The starting design was a nanobody (VHH) that sat against a helix and a neighbouring loop of its target, a MarR-family transcriptional regulator from Alphaproteobacteria. All structures and binding outcomes here came from computational prediction, and none was measured experimentally.

Target: MDNDKNNQPSKLNDPTLFTFFNEIGIIDQLARTAFERVLPKGLTVPQFSVLNHFVRLGGPRTPAQLANSFQVSRATMTNTLKRLDDAGFIVAERDPNDGRSKKIDITQSGRDIREVAVGSLMPLLAEMSTRFDLSAIATLIPTLQAVRIELDNSRELAGEVAARQKDQ

Starting nanobody: QVQLVETGGGLVQAGGSLRLSCAASGNISDITNIGWFRQAPGKQRELVAAIFNNEYPYYADSVKGRFTISRDNTKGSVYLQMNSLKPEDTAVYYCAAITLTSDGRIKLYWGRGTQVTVSS

Predicted starting complex, target first:
Amino acid sequence: MDNDKNNQPSKLNDPTLFTFFNEIGIIDQLARTAFERVLPKGLTVPQFSVLNHFVRLGGPRTPAQLANSFQVSRATMTNTLKRLDDAGFIVAERDPNDGRSKKIDITQSGRDIREVAVGSLMPLLAEMSTRFDLSAIATLIPTLQAVRIELDNSRELAGEVAARQKDQ
Amino acid sequence: QVQLVETGGGLVQAGGSLRLSCAASGNISDITNIGWFRQAPGKQRELVAAIFNNEYPYYADSVKGRFTISRDNTKGSVYLQMNSLKPEDTAVYYCAAITLTSDGRIKLYWGRGTQVTVSS
Repeated sequence: MDNDKNNQPSKLNDPTLFTFFNEIGIIDQLARTAFERVLPKGLTVPQFSVLNHFVRLGGPRTPAQLANSFQVSRATMTNTLKRLDDAGFIVAERDPNDGRSKKIDITQSGRDIREVAVGSLMPLLAEMSTRFDLSAIATLIPTLQAVRIELDNSRELAGEVAARQKDQ
Repeated sequence: QVQLVETGGGLVQAGGSLRLSCAASGNISDITNIGWFRQAPGKQRELVAAIFNNEYPYYADSVKGRFTISRDNTKGSVYLQMNSLKPEDTAVYYCAAITLTSDGRIKLYWGRGTQVTVSS
């Protein structure tokens, strides 16, 4: 019996979920690095993503809503929003019906910088399209969406596990 | 801080040409992107052409092949050569610049605009 050609080092012991999450993390970082090379200098991918969210989906939004939409901590979103506000790309207004909440919306300057950013990304995305197997990527999308939905539905799981460990 | 002054607008018949100029002054070494937007009455302003990150020319699909952006590296000037003009190109044209300071602050600056009118 000859099965030694399939005896791959170390990879046989990796849990599937660990490999899957690790690849996603690496791909995300590589993509961000590539996009930030062509985006206007000083505009980060998180900043562009917030502006794009407003252009595509409208506003106003609270910082909490934005943090939830992008699956980042409130502190991370607050920092991103501060940088956008400093540049004049968003505005924050107190809710006249609830003085404790703020509503964030894009400014005309933010729409203008977002249009520049989209233009800068298009040549890169066109080049990538000639190098990737887009058909294979498309077959992955439903699986990625299913994993995202399950993680979203199970947000309390890590806290529940941690609480059980402390009781031990 | 950057100041931008546009010149070269005017009235031209369809099929004609115009050359817009933008003179930049102030902290022009901070400029990372420079280009042209336009706004027709009642419309949203749109990016027409730009030099991205001091390297890459960009053109909107509506002007590709008819307009050419160029930059004089020694003077900080940017130009938009507009050929084969159409009535749809009628708009106020704005020079715009993006700056990045050494402490990482990004800013967007605008000229006052120059009117381009293309008669049929």

Numbering runs sequentially along each chain, not by an antibody scheme. The nanobody's framework met the helix: Arg45 formed a salt bridge with target Asp112, the Leu47 backbone hydrogen-bonded to Glu115, and Phe37 and Trp110 rested alongside. In CDR2, Phe52 covered target Val116, Gly119 and Ser120, while Asn53 hydrogen-bonded to the backbone of Val38, Leu39 and Lys41. CDR3 laid nonpolar side chains over the target's Pro40 to Gly42 loop and the adjacent helix.

The first candidate combined Tyr56Asp in CDR2 with Leu108Met in CDR3 and was expected to be a stronger binder than the start. Neither residue at 56 held a lasting contact. Leu108 had touched target Asp112, whereas the longer, flexible methionine also reached Ile113. Binder Ile106 picked up target Phe89, though Asn53 lost its bond to the Lys41 backbone. Better nonpolar packing may have helped, but neither mutation was tested alone. This became the running best.

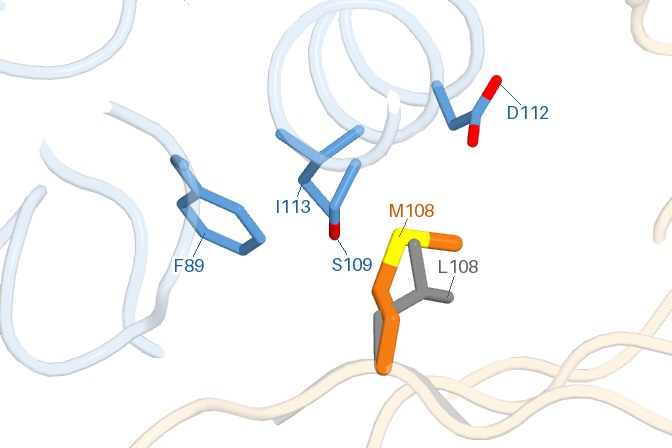
Leu108Met near target Asp112 and Ile113, with the old side chain gray, the new one orange and target residues blue. Each close-up shows one of several predicted models, with close polar atoms joined by dashes; the description keeps to bonds found in a majority of the models.

Leu100Asp and Ile106Trp, both in CDR3, were together predicted to diminish binding sharply. Leu100 had lain against target Lys41 and Ile106 against Phe89, but the mutant could not be placed reliably. Adding charge and bulk to a largely nonpolar contact may have been too much, even with a lysine nearby. Both were dropped.

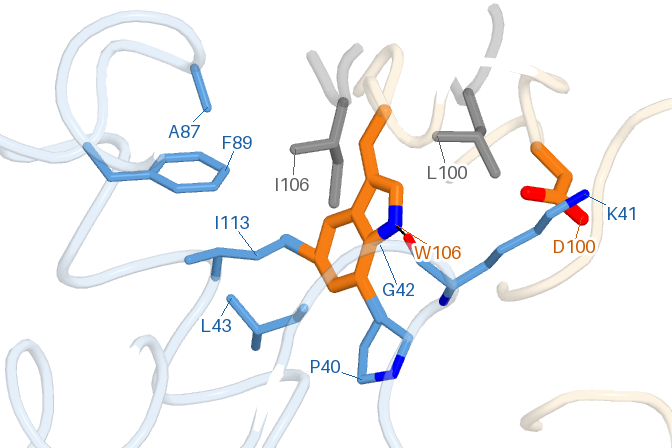
Leu100Asp and Ile106Trp near target Lys41, Gly42 and Phe89.

Ile106Pro on its own was predicted to boost binding. Proline kept isoleucine's contact with target Phe89 and added Gly42, while binder Arg105 reached Asp86 and Phe37 reached Glu115. The compact ring plausibly fitted close to the target loop and steadied CDR3. It joined the running best.

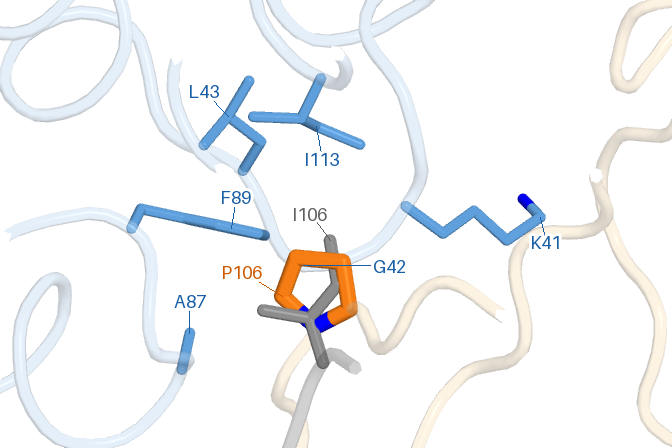
Ile106Pro beside target Gly42 and Phe89.

With Gly104Pro, also in CDR3, the nanobody was expected to be a much weaker binder. The glycine had only grazed target Gly42, and the mutant had no dependable placement. Proline may have forbidden a backbone shape needed at this point in the loop, and it was discarded.

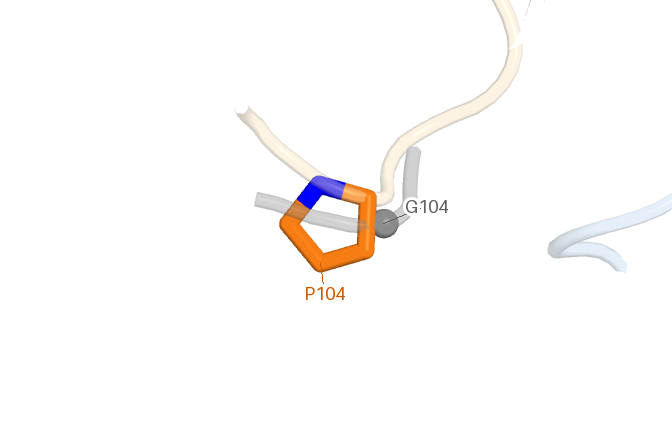
Gly104Pro, with no target residue close enough to draw.

Gly104Ala left predicted binding about the same. Alanine brushed target Gly42 just as glycine had, and binder Phe37 lost touch with Glu115. The position evidently had room for a methyl group, which suggested that proline's trouble lay in its ring. The running best kept glycine.

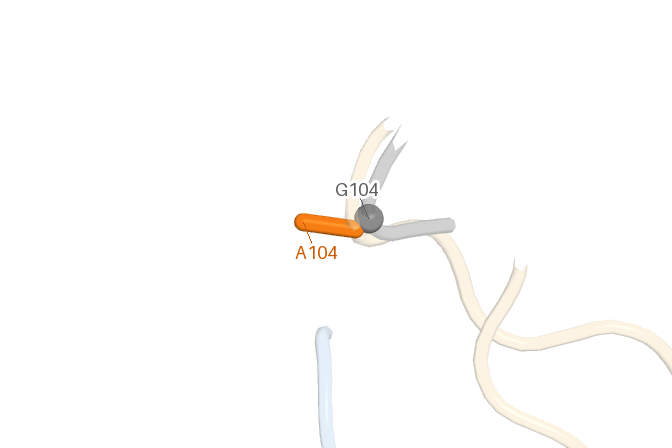
Gly104Ala, with no target residue within drawing range.

A candidate carrying Asn53His and Pro57Leu in CDR2 and Ile98Val in CDR3 was expected to be a stronger binder. In the running best, Asn53 had leaned on target Lys41. Histidine kept that contact, lay against Val38 and hydrogen-bonded to the backbone of Arg37, Val38 and Leu39. This was where a helix ended, and such sites often leave carbonyls free for a donor.

Leu57 skimmed target Pro123, which Pro57 had not engaged, and binder Asp56 now rested there too. Val98 gave up isoleucine's contact with Pro40 but retained Ile113 and Val116. Histidine offered the most obvious explanation, though the credit could not be divided. All three were carried forward.

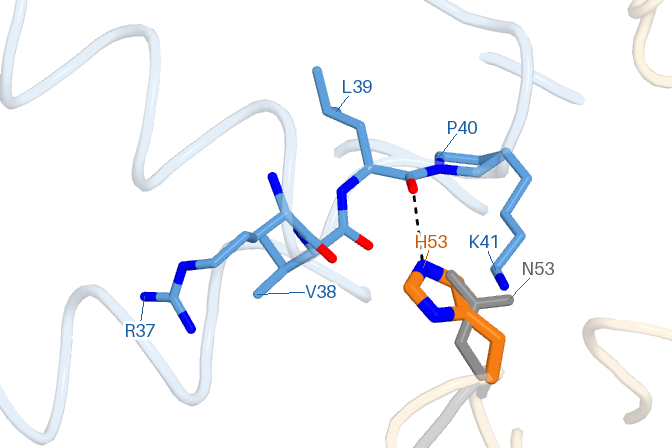
Asn53His beside target Arg37, Val38, Leu39 and Lys41.

Pairing Phe52Trp with Val98Leu was predicted to diminish binding. Tryptophan covered the same target Val116, Gly119 and Ser120 as phenylalanine, while Leu98 kept Ile113 and traded Val116 for Pro40. Binder Leu47 gained Val116, but Phe37 lost Glu115, Asp56 lost Pro123 and His53 lost its bond to Val38. The larger side chains may have nudged the nanobody out of position, and neither was kept.

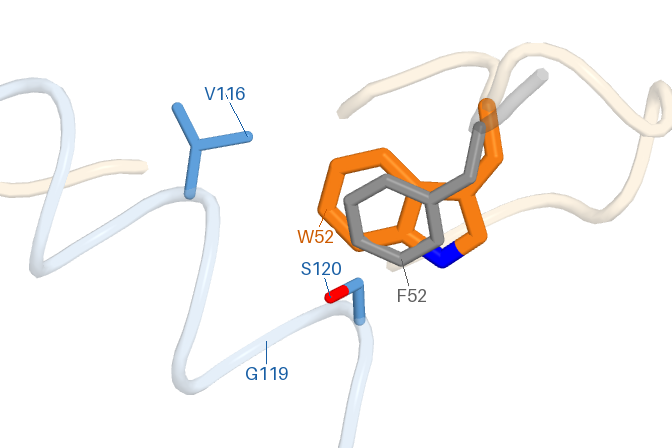
Phe52Trp over target Val116, Gly119 and Ser120.

Little change in binding was predicted for Phe52Tyr with Tyr58Gly, both in CDR2. Tyr52 preserved phenylalanine's contacts and added a hydrogen bond to the target's Gly119 backbone, while Gly58 gave up tyrosine's hold on Gly119 and Met122. A gain and a loss may have cancelled, or both may have been minor. The running best stood.

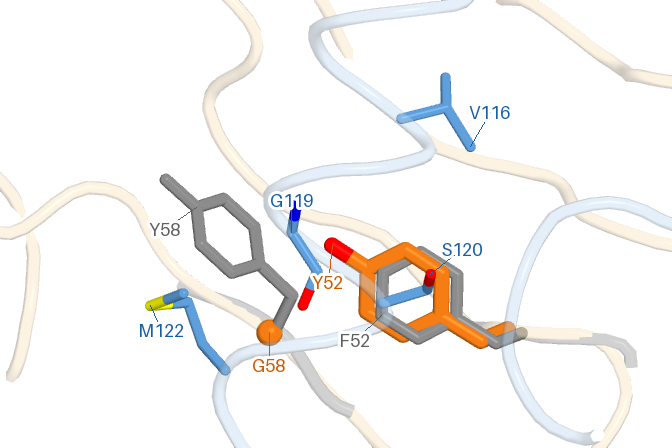
Phe52Tyr and Tyr58Gly near target Val116, Gly119, Ser120 and Met122.

In CDR1, Asn33Val was expected to bind about as well as the running best. Asparagine had been at the fringe of target Pro40, whereas valine met the nonpolar Val116. However, binder His53 lost its bonds to Val38 and Leu39, possibly offsetting the new packing. Asn33 stayed.

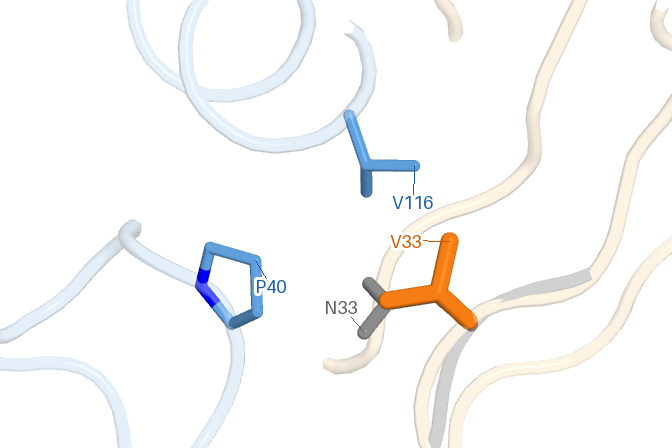
Asn33Val near target Pro40 and Val116.

Asp56Phe plus Leu57Tyr gave what was expected to be a weaker binder. Phe56 lost aspartate's contact with target Pro123, and Tyr57 skimmed that proline no more closely than leucine had. Binder His53 also lost its bond to Arg37. The rings apparently added bulk without finding a surface to cover, and both were rejected.

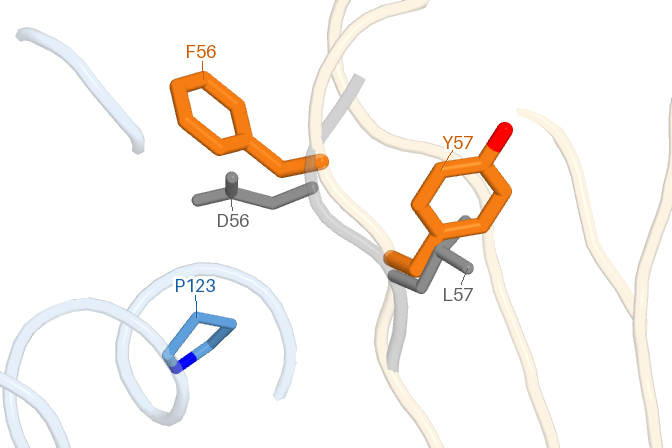
Asp56Phe and Leu57Tyr near target Pro123.

Predicted binding was essentially unchanged by Tyr58Leu. Leucine covered target Gly119 and Met122 as tyrosine had, so this patch did not seem to require an aromatic ring. Binder His53 again lost its Arg37 bond, which suggested that this bond alone mattered little. Tyr58 was retained.

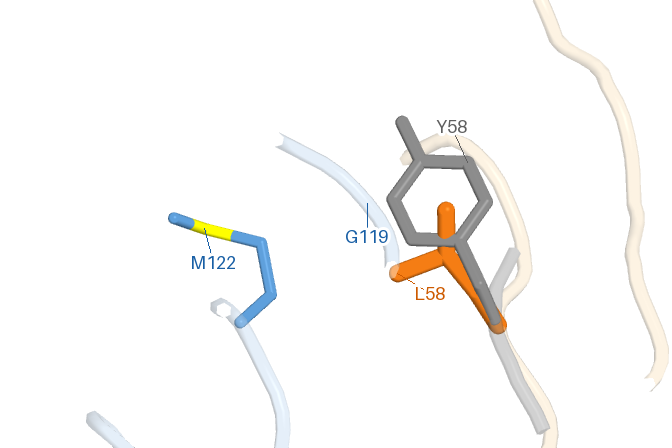
Tyr58Leu against target Gly119 and Met122.

Asn33Asp together with Arg105Leu in CDR3 made no clear difference to predicted binding. Asp33 stayed as marginal to target Pro40 as asparagine had been. Leu105 still lay against Asp86 and Ala87 but could not make arginine's hydrogen bond to the Asp86 backbone, and binder His53 let go of Arg37. Arginine's charged tip therefore looked dispensable, though neither mutation was adopted.

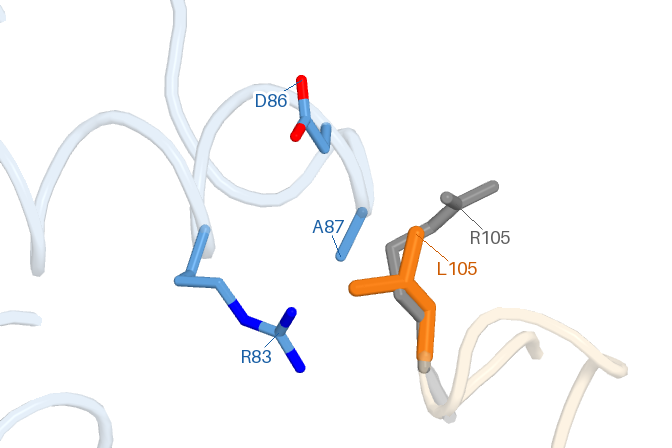
Arg105Leu near target Arg83, Asp86 and Ala87.

The Asp56Trp candidate was expected to roughly match the running best. Aspartate had touched only target Pro123, while tryptophan spread across Val38, Pro123 and Leu124, with binder His53 losing its Arg37 bond. The contacts did not explain why so much extra nonpolar coverage brought no gain. Asp56 remained.

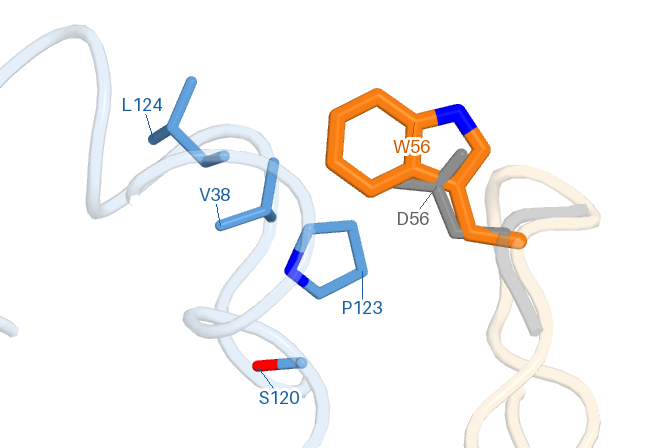
Asp56Trp among target Val38, Pro123 and Leu124.

Pro106Trp was predicted to diminish binding. Tryptophan kept proline's contacts with target Gly42 and Phe89, added Leu43 and Ala87, and hydrogen-bonded to the Lys41 backbone. Yet binder Arg105 lost both its bond and its packing with Asp86, and His53 no longer lay against Val38. The large ring probably made its contacts at its neighbours' expense, while giving up proline's rigidity. Proline stayed.

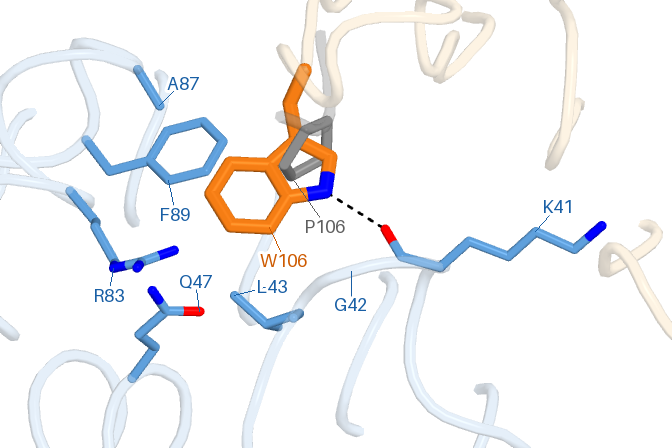
Pro106Trp among target Lys41, Gly42, Leu43, Ala87 and Phe89.

For Leu57Phe with Leu100Arg, predicted binding held roughly level. Phe57 only brushed target Pro123, as leucine had, and binder His53 lost its Arg37 bond. Arg100 lay against Lys41 despite their like charges, perhaps because its long carbon stem could stand in for leucine. The running best was unchanged.

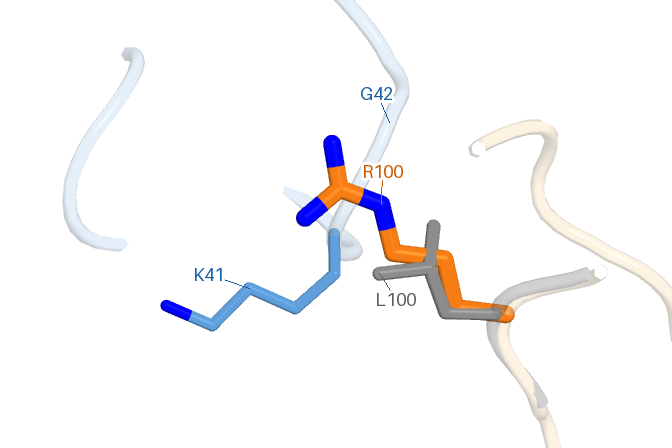
Leu100Arg beside target Lys41 and Gly42.

Combining Tyr58Arg, Gly104Ile and Arg105Trp was predicted to diminish binding severely. Tyr58 had covered target Gly119 and Met122, Gly104 had grazed Gly42, and Arg105 had held Asp86 and Ala87, but the mutant yielded no trustworthy complex to compare. Branched isoleucine was a plausible culprit, given the result with proline at 104, although either other mutation could have contributed. None was kept.

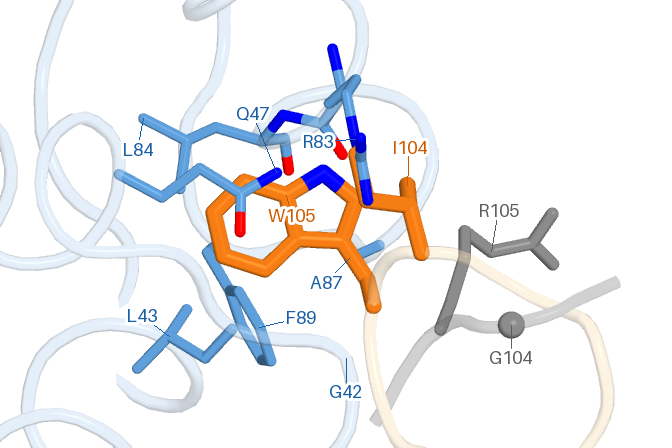
Gly104Ile and Arg105Trp, laid onto the earlier design's pose, near target Gly42, Arg83, Ala87 and Phe89.

The best design overall carried Asn53His, Tyr56Asp, Pro57Leu, Ile98Val, Ile106Pro and Leu108Met. Its interface was modelled with confidence, and it was expected to be a far stronger binder than the start.

Final nanobody: QVQLVETGGGLVQAGGSLRLSCAASGNISDITNIGWFRQAPGKQRELVAAIFHNEDLYYADSVKGRFTISRDNTKGSVYLQMNSLKPEDTAVYYCAAVTLTSDGRPKMYWGRGTQVTVSS

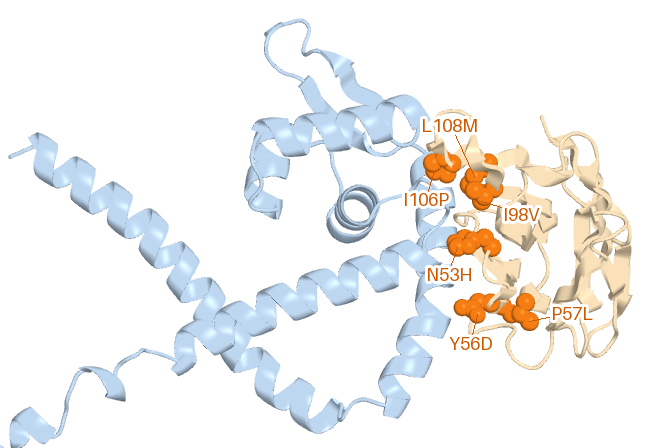
The whole final complex, with the target pale blue, the binder pale orange and side chains that differ from the start as orange spheres.

Along the target's Asp112 to Pro123 stretch, the predictions favored mostly nonpolar cover: binder Phe52 over Val116, Gly119 and Ser120, a small Val98 and flexible Met108 at Ile113, and tyrosine or leucine at 58 against Met122. Framework Phe37, Arg45, Leu47 and Trp110 supported this face, although they were never varied. The best model also placed a hydrogen-bond donor, His53, at the target's Arg37 to Leu39 backbone, and a side chain with a nonpolar stem at 100 against Lys41.

The clearest single preference was for compact proline at binder 106, against target Gly42 and Phe89, and position 104 did best with glycine or alanine. Positions 33, 56, 57 and 105 accepted some substitutions without further gain. The predictions argued against proline at 104 and tryptophan at 106, and against the pairings Trp52 with Leu98 and Phe56 with Tyr57. Asp100 and Ile104 remained suspect, having appeared only in combinations that fared badly. In these models, a larger side chain that touched more of the target often did no better, especially when it loosened its neighbours' contacts.